# Side-chain variants of a minibinder against a polyketide O-methyltransferase

The starting design was an 84-residue minibinder that paired one strand with the N-terminal strand of its target and laid two helices across the adjoining surface. The target was an O-methyltransferase involved in polyketide biosynthesis in Actinomycetes. All structures and outcomes were computed, and none was measured in a laboratory.

Target sequence: MAHEFVEIDTSVPHSARMWNYWLGGKDNYAVDRAAGDDFRALFPGIDFAARAGRAFLARAVRHLVVEAGVRQFLDIGTGLPTADNTHEIAQRHAPECRIVYVDNDPLVLAHARALLTGTREGATDYIHADIRDPETILARATDTLDLDRPVALVLFGILGLVPDEDDPWSLVRRLMEALPPGSYLALFDSPDTDPALLAARRKQAATGAIPYHSRRPEQIAAYFSGLEFLEPGLVPCTRWRPDEPPVDSPADLSTLGGIGRKP

Starting design: GRIRYIVKDEEVYDSLHDRLIEALEKYVALGKGDRPEFQAEIERLRRAGENGKRRESIHEAAEYFLERVDNPNLKEFLEFLLSL

Predicted starting complex, target first:
Amino acid sequence: MAHEFVEIDTSVPHSARMWNYWLGGKDNYAVDRAAGDDFRALFPGIDFAARAGRAFLARAVRHLVVEAGVRQFLDIGTGLPTADNTHEIAQRHAPECRIVYVDNDPLVLAHARALLTGTREGATDYIHADIRDPETILARATDTLDLDRPVALVLFGILGLVPDEDDPWSLVRRLMEALPPGSYLALFDSPDTDPALLAARRKQAATGAIPYHSRRPEQIAAYFSGLEFLEPGLVPCTRWRPDEPPVDSPADLSTLGGIGRKP
Amino acid sequence: GRIRYIVKDEEVYDSLHDRLIEALEKYVALGKGDRPEFQAEIERLRRAGENGKRRESIHEAAEYFLERVDNPNLKEFLEFLLSL
């Protein structure tokens, strides 16, 4: 009988906890806040970009439930903001929605379960897995999801944590191949087009955090290979079916968002 | 074999202590957890935190509540705390 010992390393920042910090949450530690401040010093638009990305998630999930009739979500690596999580948005519009969250950070998972203690839904689950293991994710997701019915795969600022040699395009393809026609990919990611963001990402990597690989816009579009974009396609996330006229912002070009349908 | 987590940063225990109190208070608010003995244990946990005993109090509270609550999310959280 041997225990497996895993060190929870809070000596380096974690992207989900830095995001939480920029969004005004309390699920972050001193190392995350310090790295978040350093990032902001190099890229002052990060607070706007974080809020715009979260607003995109809310609009995307709403449209998928209300317009596309999706009732099932597989949400990988989005983390838990302080409010308007995927399940909250989806279940507000259709209470029968089922959501599986996937994360490989045990602190993120612990905080998630604590935050959900007040919910009575049996249709939300958290899986401890890595995006680089699609088979484990899909197998465990069947405890909650019916993979013979449409699923929205949600990938929110996670694919840059996967280096090119691990082929994130293949990982997305393998996940989408397991889902039926009428399923969707919803994602956002930051392209390599903003020098200040790139400089902030390099400084973050120097802390020992897992590097975030910014990709060319065409590489981000390639995640949607074989899918049909919903209008307006892959655009700055503030411009994806906005509820209000978009405003100019330096961070406007720092994040692309889109939704693709599996034919 | 279960996973045991090693945590070196005391801020993690401070954060988990606060989350545990919040989760237990949410559980009590759901009605079936509104018992005087649960409220007493939450207060004991809070007082232990004020006295600088957050790490030990988390473990003691998790042992107490795990066998006494029926909420799946809370049980998973308590099991994580016992793995520390």

Binder strand 1 formed backbone hydrogen bonds with target E4, V6 and I8. Helix 1 ran past target Y29 and R33 toward H111, A114 and L115, while helix 4 covered target A110, R113 and A114. Each candidate was made from, and compared with, the working design, meaning the best design up to that point.

## R2->P

Binder R2, in the loop before strand 1, only grazed target H3 and E4. Variant R2->P showed no appreciable change in predicted affinity and was not kept. Proline rested against H3 and made a backbone hydrogen bond with E4, but these peripheral contacts apparently added little.

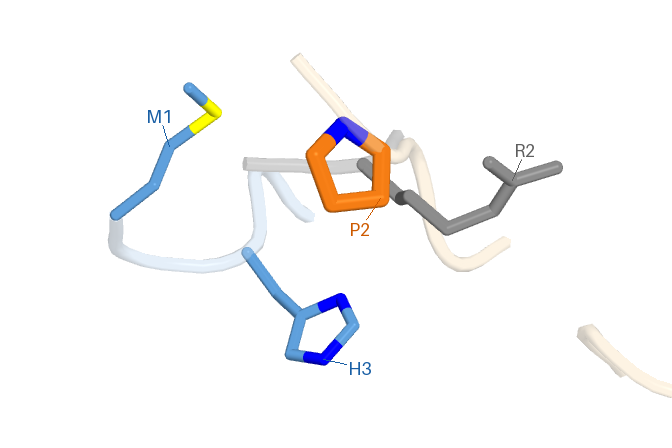
R2->P beside target M1 and H3, with the old side chain in gray, the new one in orange and target residues in blue. Each close-up shows one of several predicted models, with close polar atoms joined by dashes; some don't hold up in repeat predictions, and the text doesn't count them.

## A23->I

Binder A23, in helix 1, lay against target A114. Computationally, the binder carrying A23->I bound less favorably than the working design. Isoleucine also reached target L115, but binder L30 and N71 lost contact with target G118 and T117, respectively. Branching close to the backbone may have fitted poorly here.

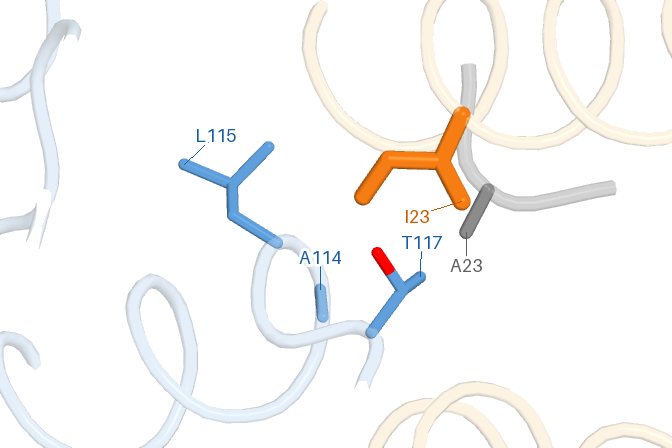
A23->I with target A114, L115 and T117.

## R2->H/E22->Q

Binder R2 lay at the fringe of the interface, and E22 in helix 1 formed a salt bridge with target K26. With R2->H/E22->Q in place, the target was predicted to be engaged about as well as by the working design, which was retained. Histidine met target H3 and E4 as proline had, while glutamine made no lasting contact.

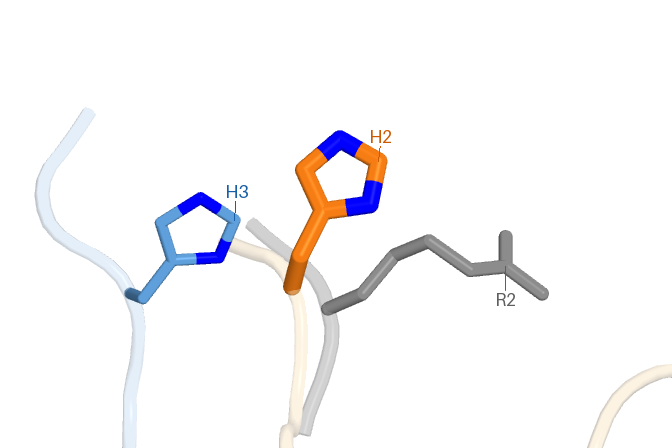
R2->H with target H3.

## E22->K

E22->K reversed the binder charge paired with target K26. Predicted affinity was essentially unchanged, and the mutation was not adopted. The salt bridge gave way to neighboring positive charges, suggesting that it had contributed little, perhaps because water screened the pair.

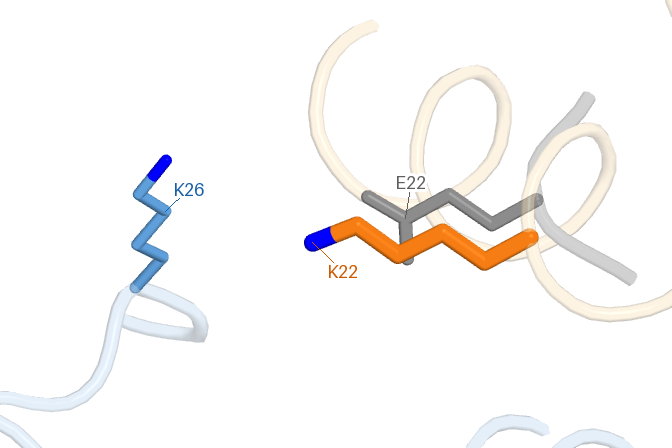
E22->K with target K26.

## F80->Y

Binder F80, in helix 4, packed against target I8 and A110. In the computation, the F80->Y candidate bound far less favorably than the working design. It could not be placed reliably on the target, so no new contacts could be read. The added hydroxyl may have been costly to bury in this nonpolar patch.

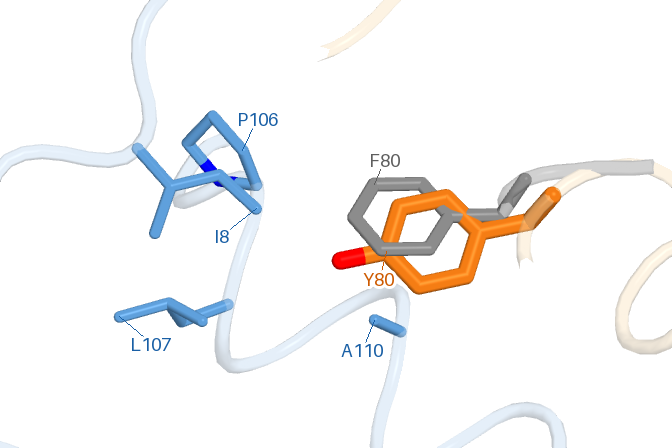
F80->Y with target I8, P106, L107 and A110.

## I3->L

Binder I3, in strand 1, touched target V6. With I3->L in place, modelled binding roughly matched that of the working design, which stayed unchanged. Leucine leaned on target E4 instead, so the position seemed to tolerate either shape.

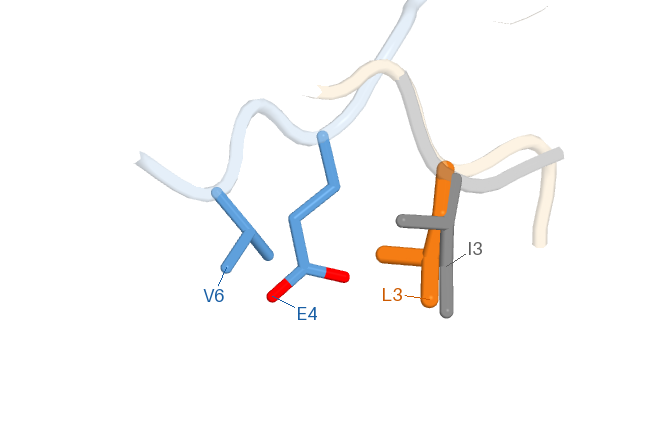
I3->L with target E4 and V6.

## R2->P/R19->L

Binder R2 brushed the target's N-terminus. R19, in helix 1, touched target H111 and A114 and formed a salt bridge with D27, close to the positive charge of target K26. Variant R2->P/R19->L showed a large gain in predicted affinity and became the working design.

Leucine nestled against target H111, A114 and L115, and binder E22 also reached L115. Proline contacted target M1, H3 and E4, while binder L30 and N71 let go of the target's T117–G118 loop. Since R2->P alone had been neutral, leucine was the likelier cause, plausibly because it suited a largely nonpolar helix face.

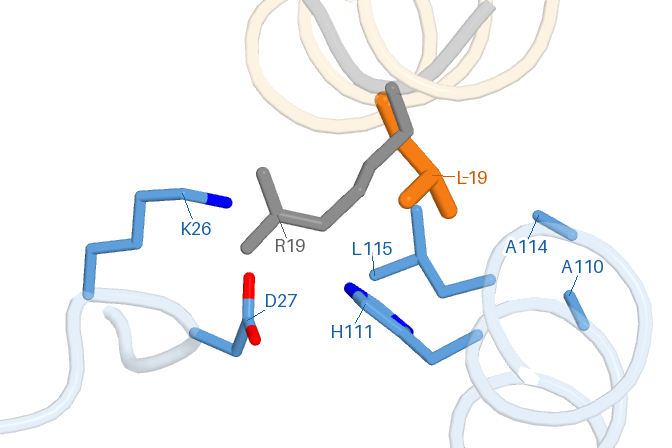
R19->L with target K26, D27, H111, A114 and L115.

## L24->A

Binder L24, in helix 1, had no persistent contact with the target. The binder carrying L24->A was computed to bind more favorably than the working design and replaced it. Alanine made no such contact either, so the interface did not explain the result.

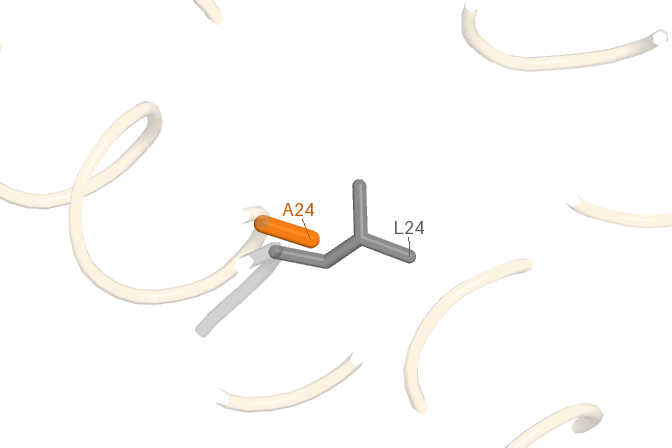
L24->A, with no target residue near enough to be drawn.

## Y5->W/A23->I

Binder Y5, in strand 1, lay over target V6, I8 and P106, and A23 faced target A114. With Y5->W/A23->I in place, predicted engagement was far worse than for the working design. Tryptophan added target H128 and isoleucine kept A114, but binder E22 and K26 lost interactions with target L115, as did binder N73 with target R113. A23->I had already been unfavorable alone, and tryptophan's share could not be separated.

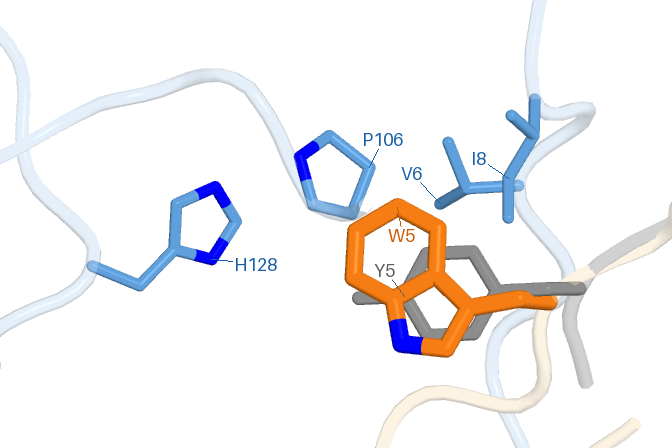
Y5->W with target V6, I8, P106 and H128.

## L19->R

Binder L19 sat against target H111, A114 and L115. Variant L19->R, which restored the starting residue, showed a large loss in predicted affinity. Arginine touched the same residues and added a salt bridge to target D27 and a hydrogen bond to H111. These bonds probably failed to repay the cost of partly burying a charge. The reversal isolated the value of leucine here.

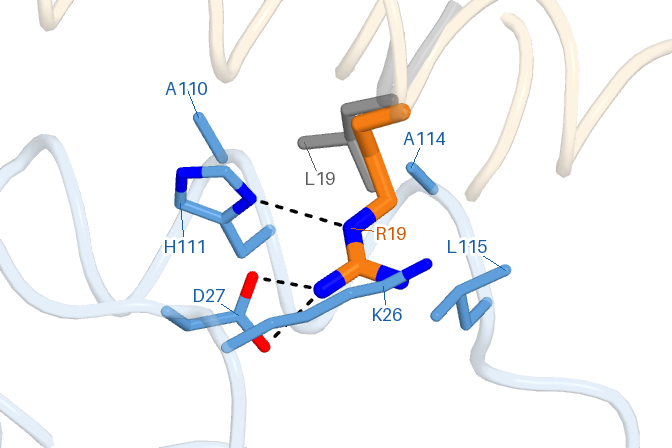
L19->R with target K26, D27, H111, A114 and L115.

## Y5->L

The ring of binder Y5 spanned target V6, I8 and P106. Computationally, the Y5->L candidate bound far less favorably than the working design. Leucine kept V6 and P106, but both it and binder F80 were out of contact with I8, while binder V12 shifted from target T10 to I8. The shorter side chain likely left this hydrophobic cluster underfilled.

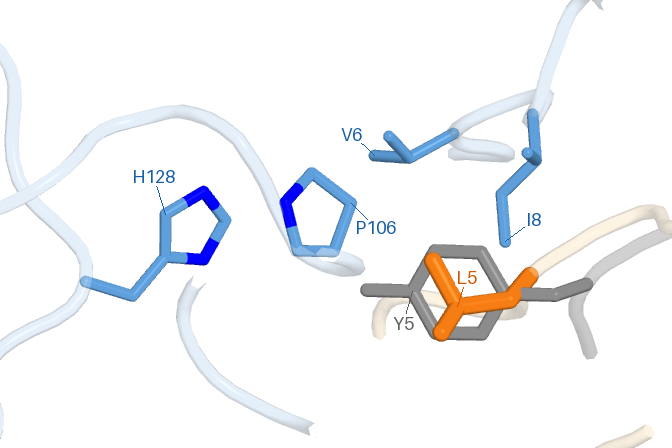
Y5->L with target V6, I8, P106 and H128.

## P2->E

Binder P2 touched target M1 and H3 and shared a backbone hydrogen bond with E4. With P2->E in place, the target was predicted to be engaged about equally well, and the working design kept proline. Glutamate preserved only the backbone bond, again suggesting that this side chain mattered little.

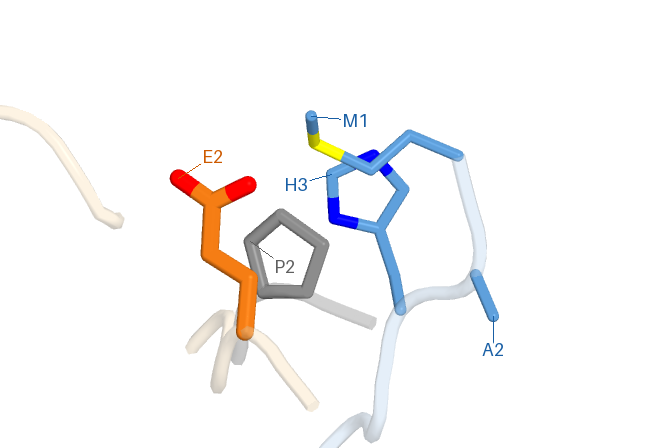
P2->E with target M1, A2 and H3.

## A23->M

Binder A23 presented its methyl group to target A114. Variant A23->M showed a gain in predicted affinity and was carried forward. Methionine stayed on A114, which binder L74 now touched too. Unbranched, flexible and well suited to helices, it may have filled the space without the strain of isoleucine.

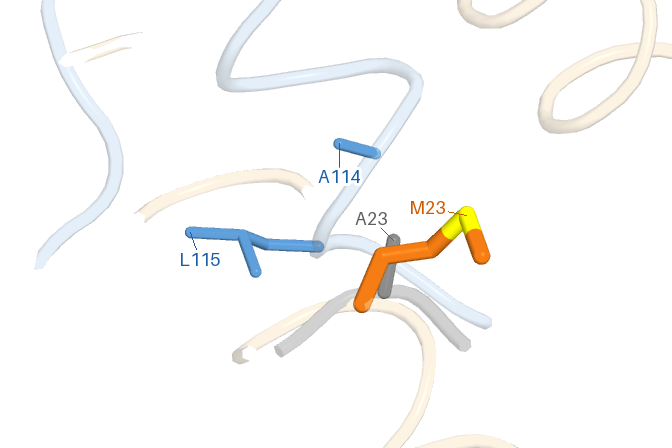
A23->M with target A114 and L115.

## V7->Y

Binder V7, in the loop after strand 1, rested on target I8. The binder carrying V7->Y was computed to bind far less favorably than the working design. Tyrosine scarcely met I8, and binder F80 lost contact with it. The ring was probably too bulky for the space valine had occupied.

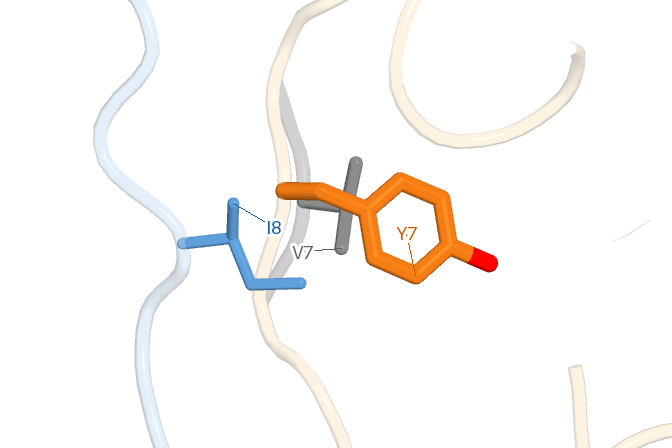
V7->Y with target I8.

## N73->Y

Binder N73, in helix 4, touched target R113 and Y126 and hydrogen-bonded to the backbone of T124. With N73->Y in place, modelled engagement was worse than for the working design. Tyrosine kept those interactions, packed against target T124 and D125, and hydrogen-bonded to D125, so the contacts left the loss unexplained.

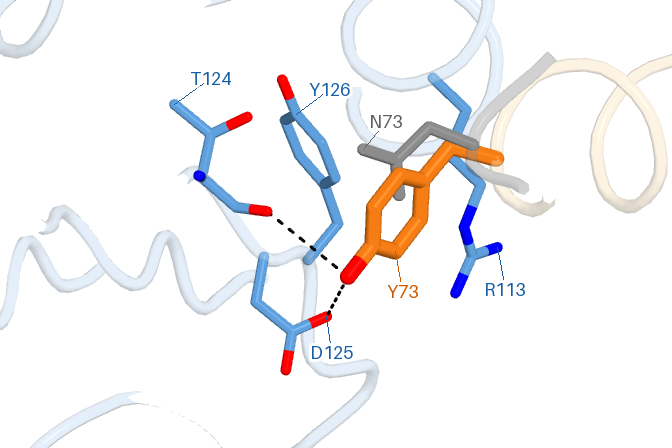
N73->Y with target R113, T124, D125 and Y126.

## R2->P/R19->L/A23->M/L24->A

The best design combined these four mutations. It was predicted to bind far better than the starting design, with a confidently modelled interface.

Final design: GPIRYIVKDEEVYDSLHDLLIEMAEKYVALGKGDRPEFQAEIERLRRAGENGKRRESIHEAAEYFLERVDNPNLKEFLEFLLSL

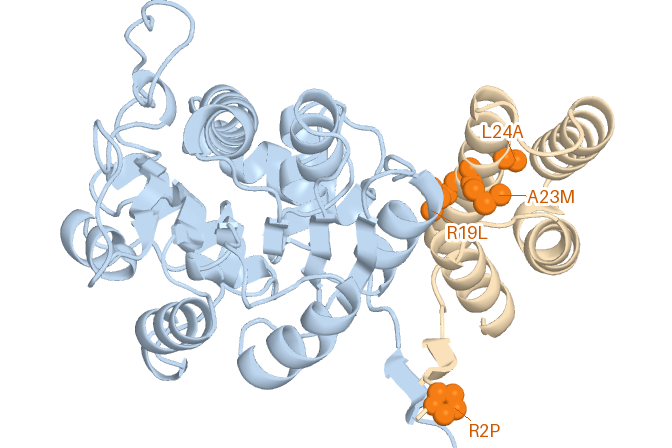
The final complex, with the target in pale blue, the binder in pale orange and side chains that differ from the start as orange spheres.

The predictions favored a binder that paired its backbone with the target's N-terminal strand and covered two nonpolar patches. Around target I8, they preferred tyrosine at binder position 5, compact valine at 7 and phenylalanine at 80. Around target A114, they preferred leucine at 19 and unbranched methionine at 23. Alanine at 24 and asparagine at 73 were favored for unclear reasons, while positions 2, 3 and 22 tolerated the substitutions tried.

The predictions argued against arginine at 19, isoleucine at 23, leucine at 5, and tyrosine at 7, 73 or 80. On this surface, well-fitted nonpolar packing appeared to matter more than additional salt bridges or hydrogen bonds.